Side-chain swaps in an antibody Fv against a DUF1330 protein

The target is a DUF1330 domain-containing protein from an Acetobacteraceae bacterium.

Target sequence: MSPFLTPHQEKTLAEKRPAYVIAEVEITDPAAFQDYVAQAVPTLAPYGGRIIANNPPDPKEGARPAGNILIAMFDSLEDAQKWYHSAAYTPTIKMRQRAANTRLFIVEGVP

Starting Fv: VH: EVKLQESGPSLVKPSQTLSLTCSVTGDSIEFSRWSWIRQFPGNRLEYMGFVQLFGIINYNPSLKSRISITRDTSKNQYYLDLNSVTTEDTAVYYCANLSMGYWGQGTTVTVSS VL: DIELTQSPATLSVTPGNSVSISCRASQSLNSPKNPPRLFWYQQKSHESPRLLIKYATTLLSGIPSRFSGSGSGTDFTLSINSVETEDLAVYFCQQAKGWSVTFGGGTKLEIK

Predicted complex (target, then binder):
Amino acid sequence: MSPFLTPHQEKTLAEKRPAYVIAEVEITDPAAFQDYVAQAVPTLAPYGGRIIANNPPDPKEGARPAGNILIAMFDSLEDAQKWYHSAAYTPTIKMRQRAANTRLFIVEGVP
Amino acid sequence: EVKLQESGPSLVKPSQTLSLTCSVTGDSIEFSRWSWIRQFPGNRLEYMGFVQLFGIINYNPSLKSRISITRDTSKNQYYLDLNSVTTEDTAVYYCANLSMGYWGQGTTVTVSS
Amino acid sequence: DIELTQSPATLSVTPGNSVSISCRASQSLNSPKNPPRLFWYQQKSHESPRLLIKYATTLLSGIPSRFSGSGSGTDFTLSINSVETEDLAVYFCQQAKGWSVTFGGGTKLEIK
Repeated sequence: MSPFLTPHQEKTLAEKRPAYVIAEVEITDPAAFQDYVAQAVPTLAPYGGRIIANNPPDPKEGARPAGNILIAMFDSLEDAQKWYHSAAYTPTIKMRQRAANTRLFIVEGVP
Repeated sequence: EVKLQESGPSLVKPSQTLSLTCSVTGDSIEFSRWSWIRQFPGNRLEYMGFVQLFGIINYNPSLKSRISITRDTSKNQYYLDLNSVTTEDTAVYYCANLSMGYWGQGTTVTVSS
Repeated sequence: DIELTQSPATLSVTPGNSVSISCRASQSLNSPKNPPRLFWYQQKSHESPRLLIKYATTLLSGIPSRFSGSGSGTDFTLSINSVETEDLAVYFCQQAKGWSVTFGGGTKLEIK
């Protein structure tokens, strides 16, 4: 008799991949952007999200980024997706768009 | 509950640097806008500057040559340095988050020989 | 920078009467996407300023409904209907258009 993991358990153990929400933020209304931050940042923690980069970029090559860079890390792509579509975060998207020109995308990381 | 508390000297000599600390409890200073405001004798309020997310700093143009605002997020503190003070810098100094309506109690600084 | 001129500098009022305080900006505070970033503060003696109204018209939670704000462009008004003795204070307007932050000179409300 040999104990085996189920196919699902084997896949879960083999795939511990973080996910990154990456945003380029060109602030157009600084006061409105502050309002967005106050409501949006607290929505990260319930999904295990944490901001890991939010300082000015140091351009080395090519065209400089359009605005500031924010990177948030999640334990999984599923958690990042749940956060982005959450009832708590979703209403803040229009606040952000009124206050800044943004490009926001989610990238699955390596283990 | 968010609380802001100013600290620093109450008396500074002309030509010296005024240095103040704002200690914040109940919220992280990493993300929103944290300001310094001063109030002169006769009640006039003057915005001095702020620091916010991305390390963005903004200064009142009238103070730009003399002011520095910095922060230490590990201590949850932000700082004001005002160089080359004169008696006209005598005021009550406040730290504040203006959009949330959070203000410290204020600290009176007198510039006198 | 955007100057804010408050008038009058001083008001004297009997409790129960209503008052209005004017704040005029040296340039328009209108924005295509956002409400005017015009704020009203109350400051009682020996206290820090207290935020009453944000975005010209929005009353903060916990502020009595006798306070209201109106206006757009360059002209804004704080109104106090049926003034109470506890309203003895200096009132300030403040704007935050773009990267500019300035305060009005203040209006002292005295109670007769």

All structures and effects described here come from a prediction model and may not reflect real binding.

The first mutant is L:G98->I (H: and L: mark the Fv's heavy and light chains, unprefixed residues are the target's, and each chain is numbered sequentially). It is computed to bind far more weakly than the starting design, which remains the reference. This CDR-L3 glycine only grazes P30, and with isoleucine the model cannot place the antibody reliably. The loop may need glycine's flexibility or small size, but there are no dependable new contacts to check that against.

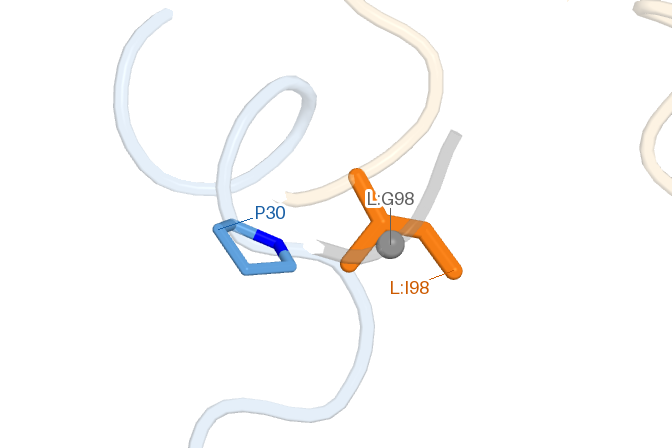
L:G98->I beside target P30, with the old side chain in gray, the new one in orange and the target in blue. These views use one predicted model apiece and draw its polar contacts as dashes; the description keeps to bonds found in a majority of the models.

Per the model, H:R33->L/H:L53->I greatly enhances recognition of the target, so it becomes the reference. In CDR-H1, arginine lay against Q34 and hydrogen-bonded to it. Leucine covers both P30 and Q34, with a backbone hydrogen bond to the latter. In CDR-H2, H:I53 keeps the contact with F33 but drops N54. H:F50 and H:Q52 also reach P30, while L:R37 leaves A31. Better burial of the nonpolar proline ring is a plausible cause, though neither swap can take the credit alone.

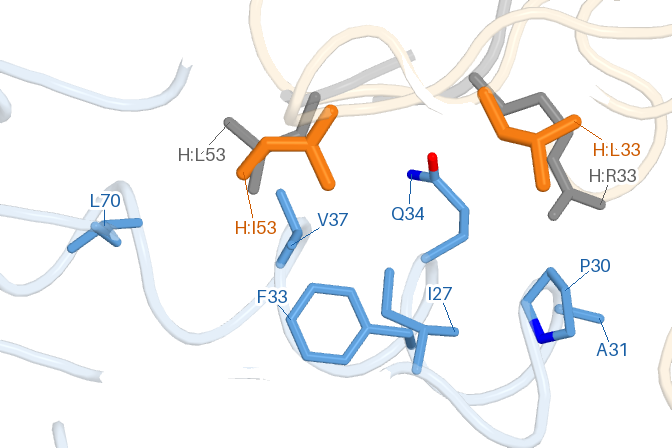
H:R33->L/H:L53->I with target residues including P30, F33 and Q34.

Honestly, the H:L33->A mutant looks like a big step backward in the prediction. Alanine retains the Q34 contact and backbone hydrogen bond but no longer reaches P30. H:Q52 loses its hold on P30 too, although L:R37 regains A31. This suggests that the backbone bond is not enough and that leucine's nonpolar bulk matters.

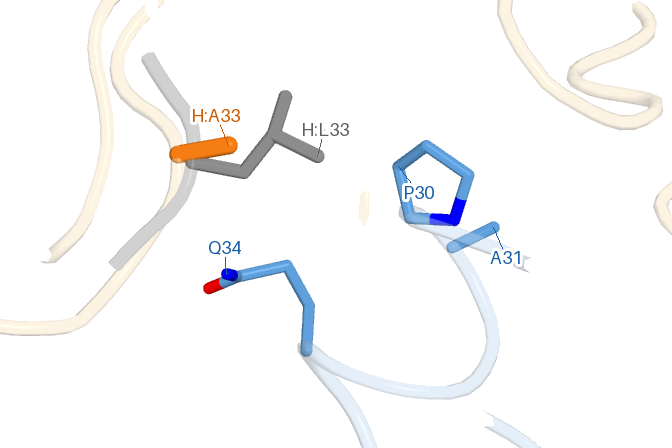
H:L33->A near target P30, A31 and Q34.

Against the target, the H:Q52->F variant is predicted to perform better than the reference, and it is carried forward. The CDR-H2 glutamine touched P30 and hydrogen-bonded to its backbone. Phenylalanine gives up that bond and settles against I27, P30, F33 and Q34. H:F31 also picks up V37, and H:S32 and H:M100 meet Q34. A broad ring probably suits this mostly greasy patch better than an amide does.

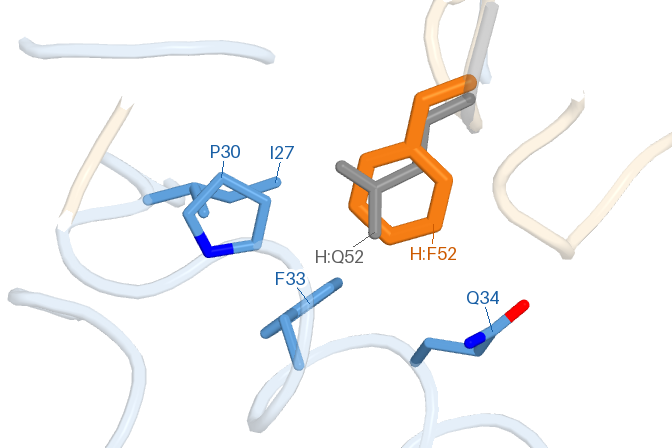
H:Q52->F among target I27, P30, F33 and Q34.

Introduced into the binder, H:I56->A lowers the predicted affinity. This CDR-H2 isoleucine only brushes I27 and N68, and alanine makes no lasting contact. A new hydrogen bond from L:W99 to the I27 backbone does not compensate. Such light contacts hardly explain the loss, so the isoleucine may also support its own loop.

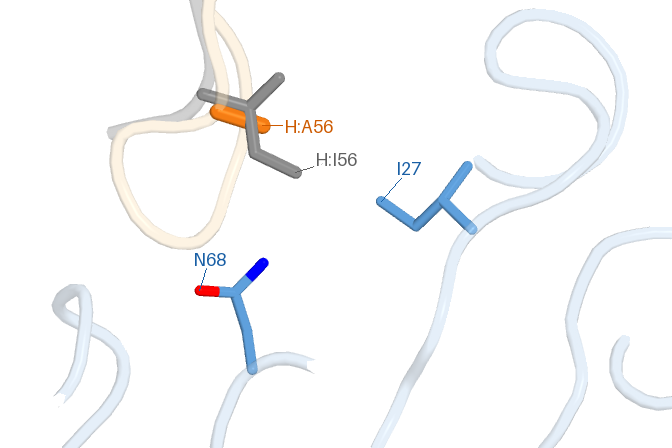
H:I56->A beside target I27 and N68.

For H:M100->L, modelled binding is likely equal to that of the reference, so methionine stays. Either side chain rests on Q34 from CDR-H3, and the mutant adds some packing between L:Y55 and D35. Two nonpolar residues of similar size apparently do the same job here.

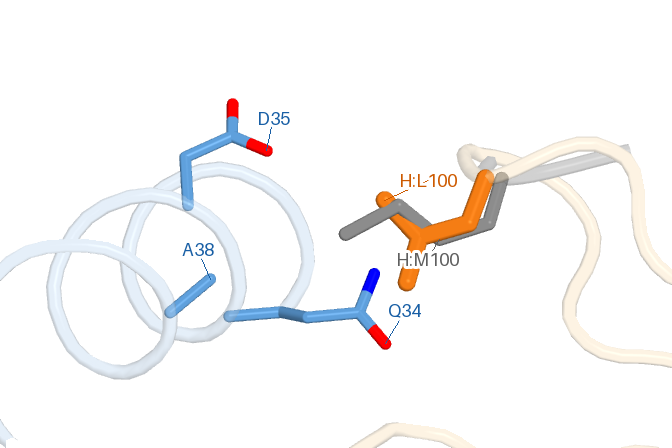
H:M100->L near target Q34, D35 and A38.

H:F54->Y is computed to weaken binding. The CDR-H2 phenylalanine sits in a pocket formed by V25, I27, F33, N54, N68, I69 and L70, and its backbone hydrogen-bonds to that of N54. Tyrosine loses that bond along with V25, F33 and I69, while elsewhere H:L33 gains A31. My reading is that the largely hydrophobic pocket accommodates the extra hydroxyl poorly.

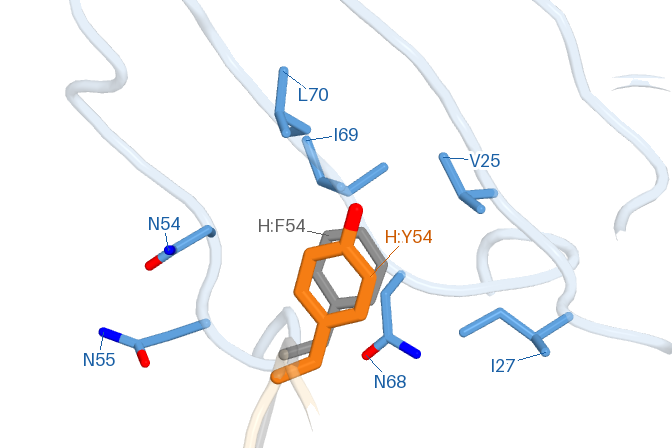
H:F54->Y with target residues including V25, I27, N54, N68 and L70.

Per the model, L:K33->F probably leaves recognition intact, and the reference is unchanged. Both lysine and phenylalanine lean on R98 from CDR-L1. Removing a positive charge next to an arginine might seem helpful, but the mutant also loses the contact of H:F31 with V41 and the hydrogen bond from L:N34 to D29. Any local benefit may be offset by those losses.

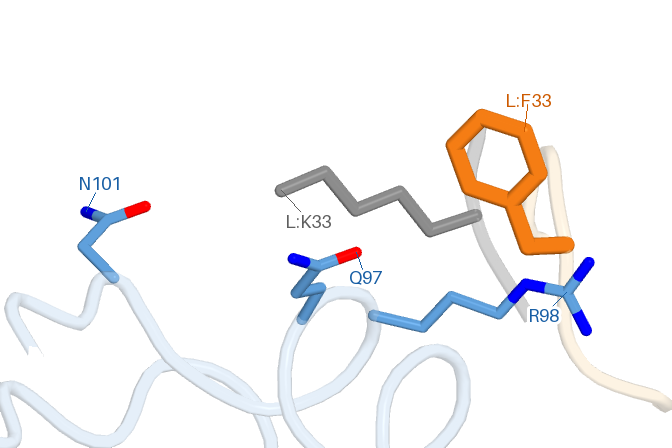
L:K33->F near target Q97, R98 and N101.

The H:F54->Y/H:S99->D mutant looks like a step backward in predicted binding. Tyrosine holds on to V25 this time, but again lacks F33, I69 and the backbone bond to N54. In CDR-H3, aspartate hydrogen-bonds to Q34 just as serine did. Since tyrosine alone already does worse, it is the likely culprit, and aspartate does not rescue it.

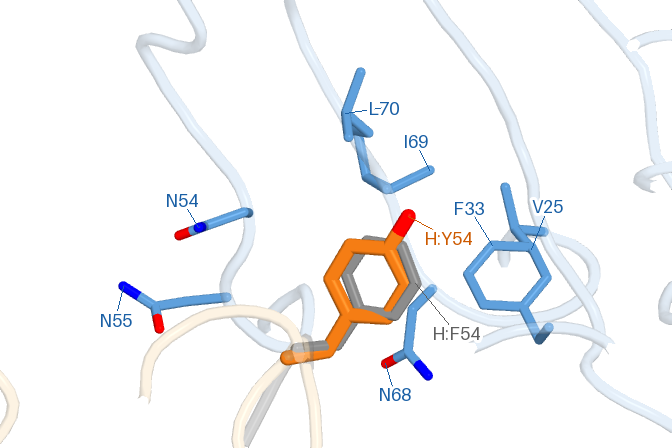
The H:F54->Y swap of this pair, with target residues including V25, F33, N54 and L70.

The L:Y55->Q variant is predicted to perform on par with the reference and is not kept. The CDR-L2 tyrosine hydrogen-bonds to D35, whereas glutamine scarcely reaches it, and H:L33 picks up A31. The bond seems dispensable, perhaps because water can satisfy the aspartate about as well.

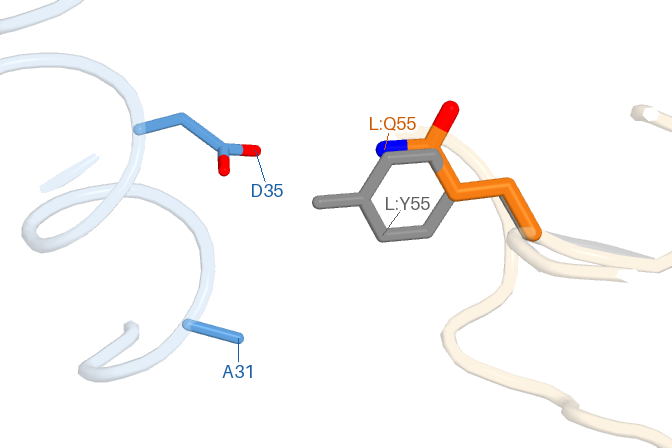
L:Y55->Q near target A31 and D35.

With H:F52->Y/L:N34->P, the expected affinity is conserved, so the reference stands. Tyrosine keeps I27, F33 and Q34, loses P30, and adds hydrogen bonds to Q34 and its backbone. Proline in CDR-L1 gives up the asparagine's bonds to D29 and the R98 backbone. H:F31 also leaves V37 and V41, and H:S32 leaves Q34. The swaps could each be neutral or could cancel out.

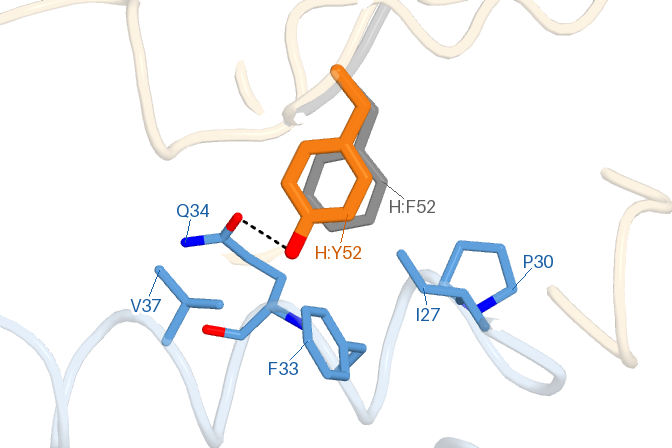
The H:F52->Y swap of this pair, with target I27, P30, F33, Q34 and V37.

Modelled binding for H:F50->I/L:R37->W is far worse than that of the reference. In CDR-H2, isoleucine loses the phenylalanine's contact with P30. In CDR-L1, arginine had a salt bridge to D29 and touched A32, while tryptophan hydrogen-bonds to D29 and lies across D29, A31 and A32. H:S32 and H:M100 both come off Q34. Uncovering P30 or crowding the start of the target helix could be responsible, and the pair cannot tell us which.

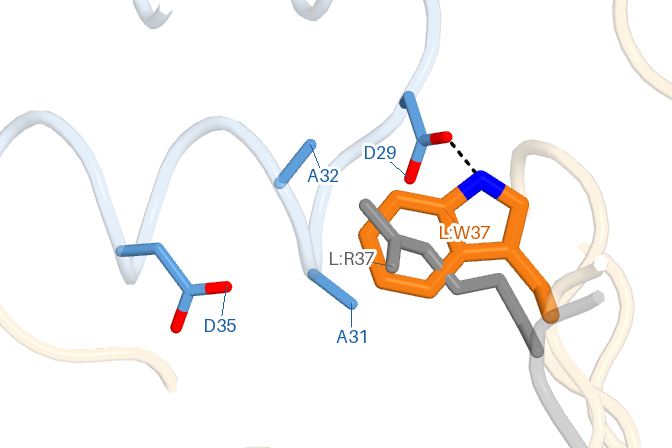
The L:R37->W swap of this pair, with target D29, A31, A32 and D35.

Computed binding is essentially unaltered by H:S99->L, and serine stays. Leucine trades the hydrogen bond to Q34 for packing against A31 and Q34, while H:M100 loses its own Q34 contact. This position seems to accept either a small polar group or a moderate nonpolar one.

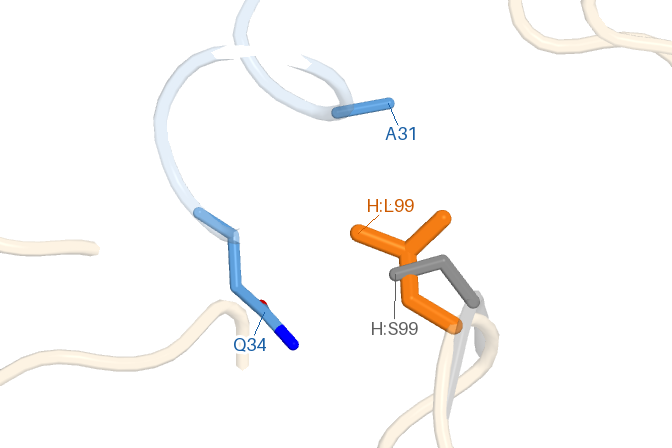
H:S99->L beside target A31 and Q34.

Per the model, H:L33->F severely impairs recognition. The ring touches A31 as well as P30 and Q34, but the backbone hydrogen bond to Q34 disappears. H:F50 leaves P30, H:N97 loses its bond to Q34, and H:S32 exchanges packing on Q34 for a hydrogen bond. Taken with the alanine result, this points to a size-limited site that leucine fills without disturbing its neighbors.

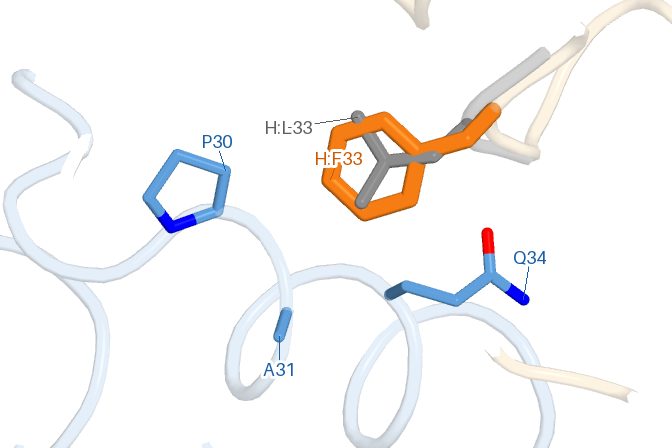
H:L33->F against target P30, A31 and Q34.

The L:R37->S mutant looks like an improvement in the model and becomes the reference. Serine gives up the D29 salt bridge and the A32 contact, remaining only just within reach of D29. Elsewhere, framework residue L:K54 forms a salt bridge with D35, L:Y55 rests against D35, and H:M100 reaches A38. The contacts of H:F31 with V37 and of H:S32 and H:S99 with Q34 are lost. A smaller side chain may let the Fv seat better along the helix, which would also fit the poor result of the tryptophan-containing pair.

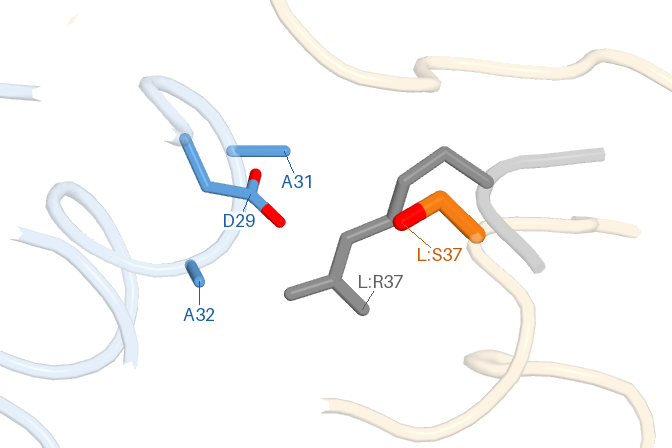
L:R37->S near target D29, A31 and A32.

The H:I53->W variant is predicted to perform far worse than the reference. Isoleucine touches just F33, while tryptophan spreads over F33, V37, I51, N54 and L70. A few contacts appear elsewhere too, but H:F54 loses I27, H:M100 loses A38, and the salt bridge from L:K54 to D35 breaks. The large ring probably makes its contacts at the expense of the surrounding fit.

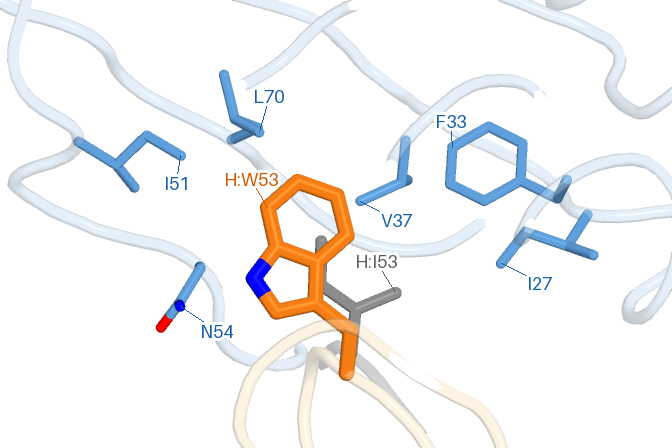
H:I53->W with target residues including F33, V37, I51, N54 and L70.

Introducing H:L33->R/H:I53->L, which restores the starting residues at both positions, compromises the predicted affinity. Arginine touches P30 and A31 and keeps the backbone bond to Q34, but no longer packs against that residue. Leucine contacts N54 instead of F33. H:N97 and H:M100 lose Q34, and H:M100 also loses A38. The leucine and isoleucine pair thus still helps in this background, plausibly by keeping F33 and Q34 covered.

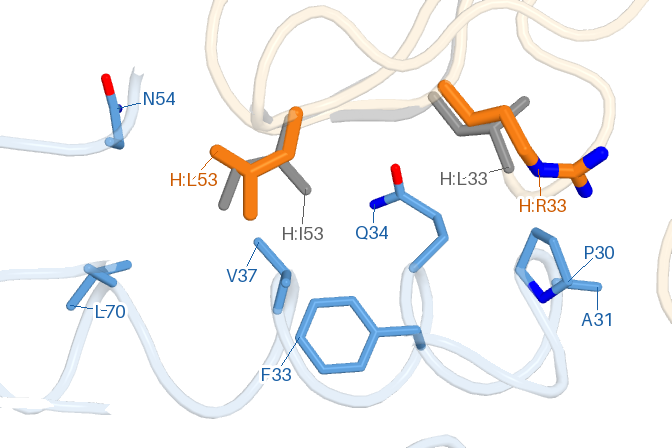
H:L33->R/H:I53->L with target residues including P30, A31, F33, Q34 and N54.

For H:F52->T, modelled binding is worse than that of the reference. Threonine keeps none of the ring's contacts with I27, P30, F33 and Q34, and H:N97 loses its hydrogen bond to Q34. Like glutamine, it probably cannot cover this patch the way an aromatic ring does.

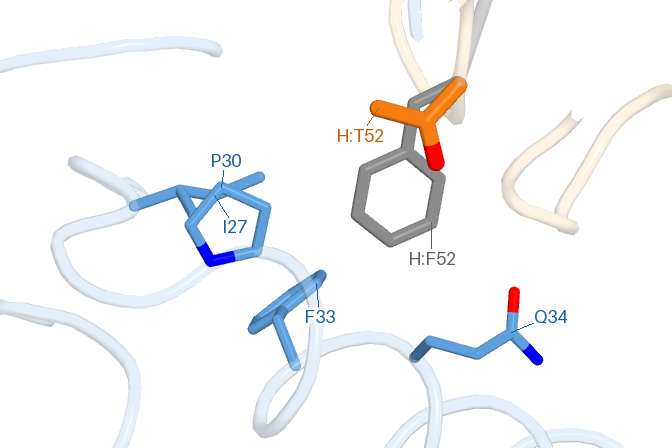
H:F52->T near target I27, P30, F33 and Q34.

The best design overall carries H:R33->L/H:Q52->F/H:L53->I/L:R37->S. It is predicted to bind far better than the starting Fv, and the model is confident in its interface.

Final Fv: VH: EVKLQESGPSLVKPSQTLSLTCSVTGDSIEFSLWSWIRQFPGNRLEYMGFVFIFGIINYNPSLKSRISITRDTSKNQYYLDLNSVTTEDTAVYYCANLSMGYWGQGTTVTVSS VL: DIELTQSPATLSVTPGNSVSISCRASQSLNSPKNPPSLFWYQQKSHESPRLLIKYATTLLSGIPSRFSGSGSGTDFTLSINSVETEDLAVYFCQQAKGWSVTFGGGTKLEIK

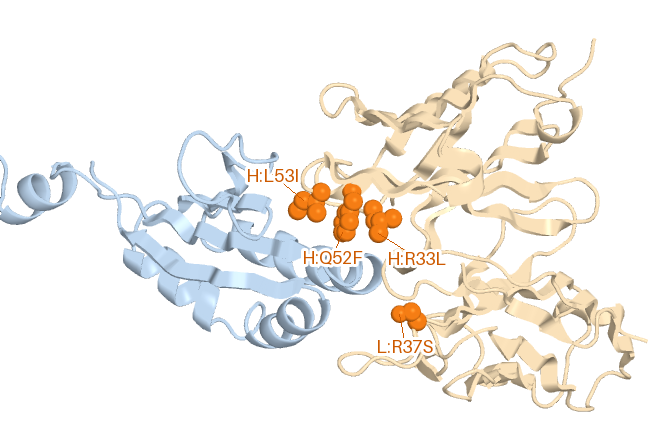
The final complex, with the target in pale blue, the Fv in pale orange and the side chains that differ from the start as orange spheres.

For this target, the predictions favor well-fitted nonpolar cover over P30, F33 and Q34 and the neighboring strands, supplied mostly by the heavy chain. That means leucine at H:33, where both alanine and phenylalanine do far worse, an aromatic ring at H:52, and a compact residue such as isoleucine at H:53. They also favor phenylalanine over tyrosine at H:54, against V25, I27 and L70, and isoleucine over alanine at H:56. H:F50 is worth keeping on P30, although it was only changed as part of a pair.

On the light chain, the predictions favor small residues, with serine at L:37 and glycine at L:98. L:33, L:55, H:99 and H:100 tolerate the single swaps tried, and individual polar contacts to D29 or D35 appear negotiable. The things to avoid are trimming the hydrophobic residues at the center and forcing in large rings at H:33 or H:53, where touching more of the target still comes with much weaker predicted binding.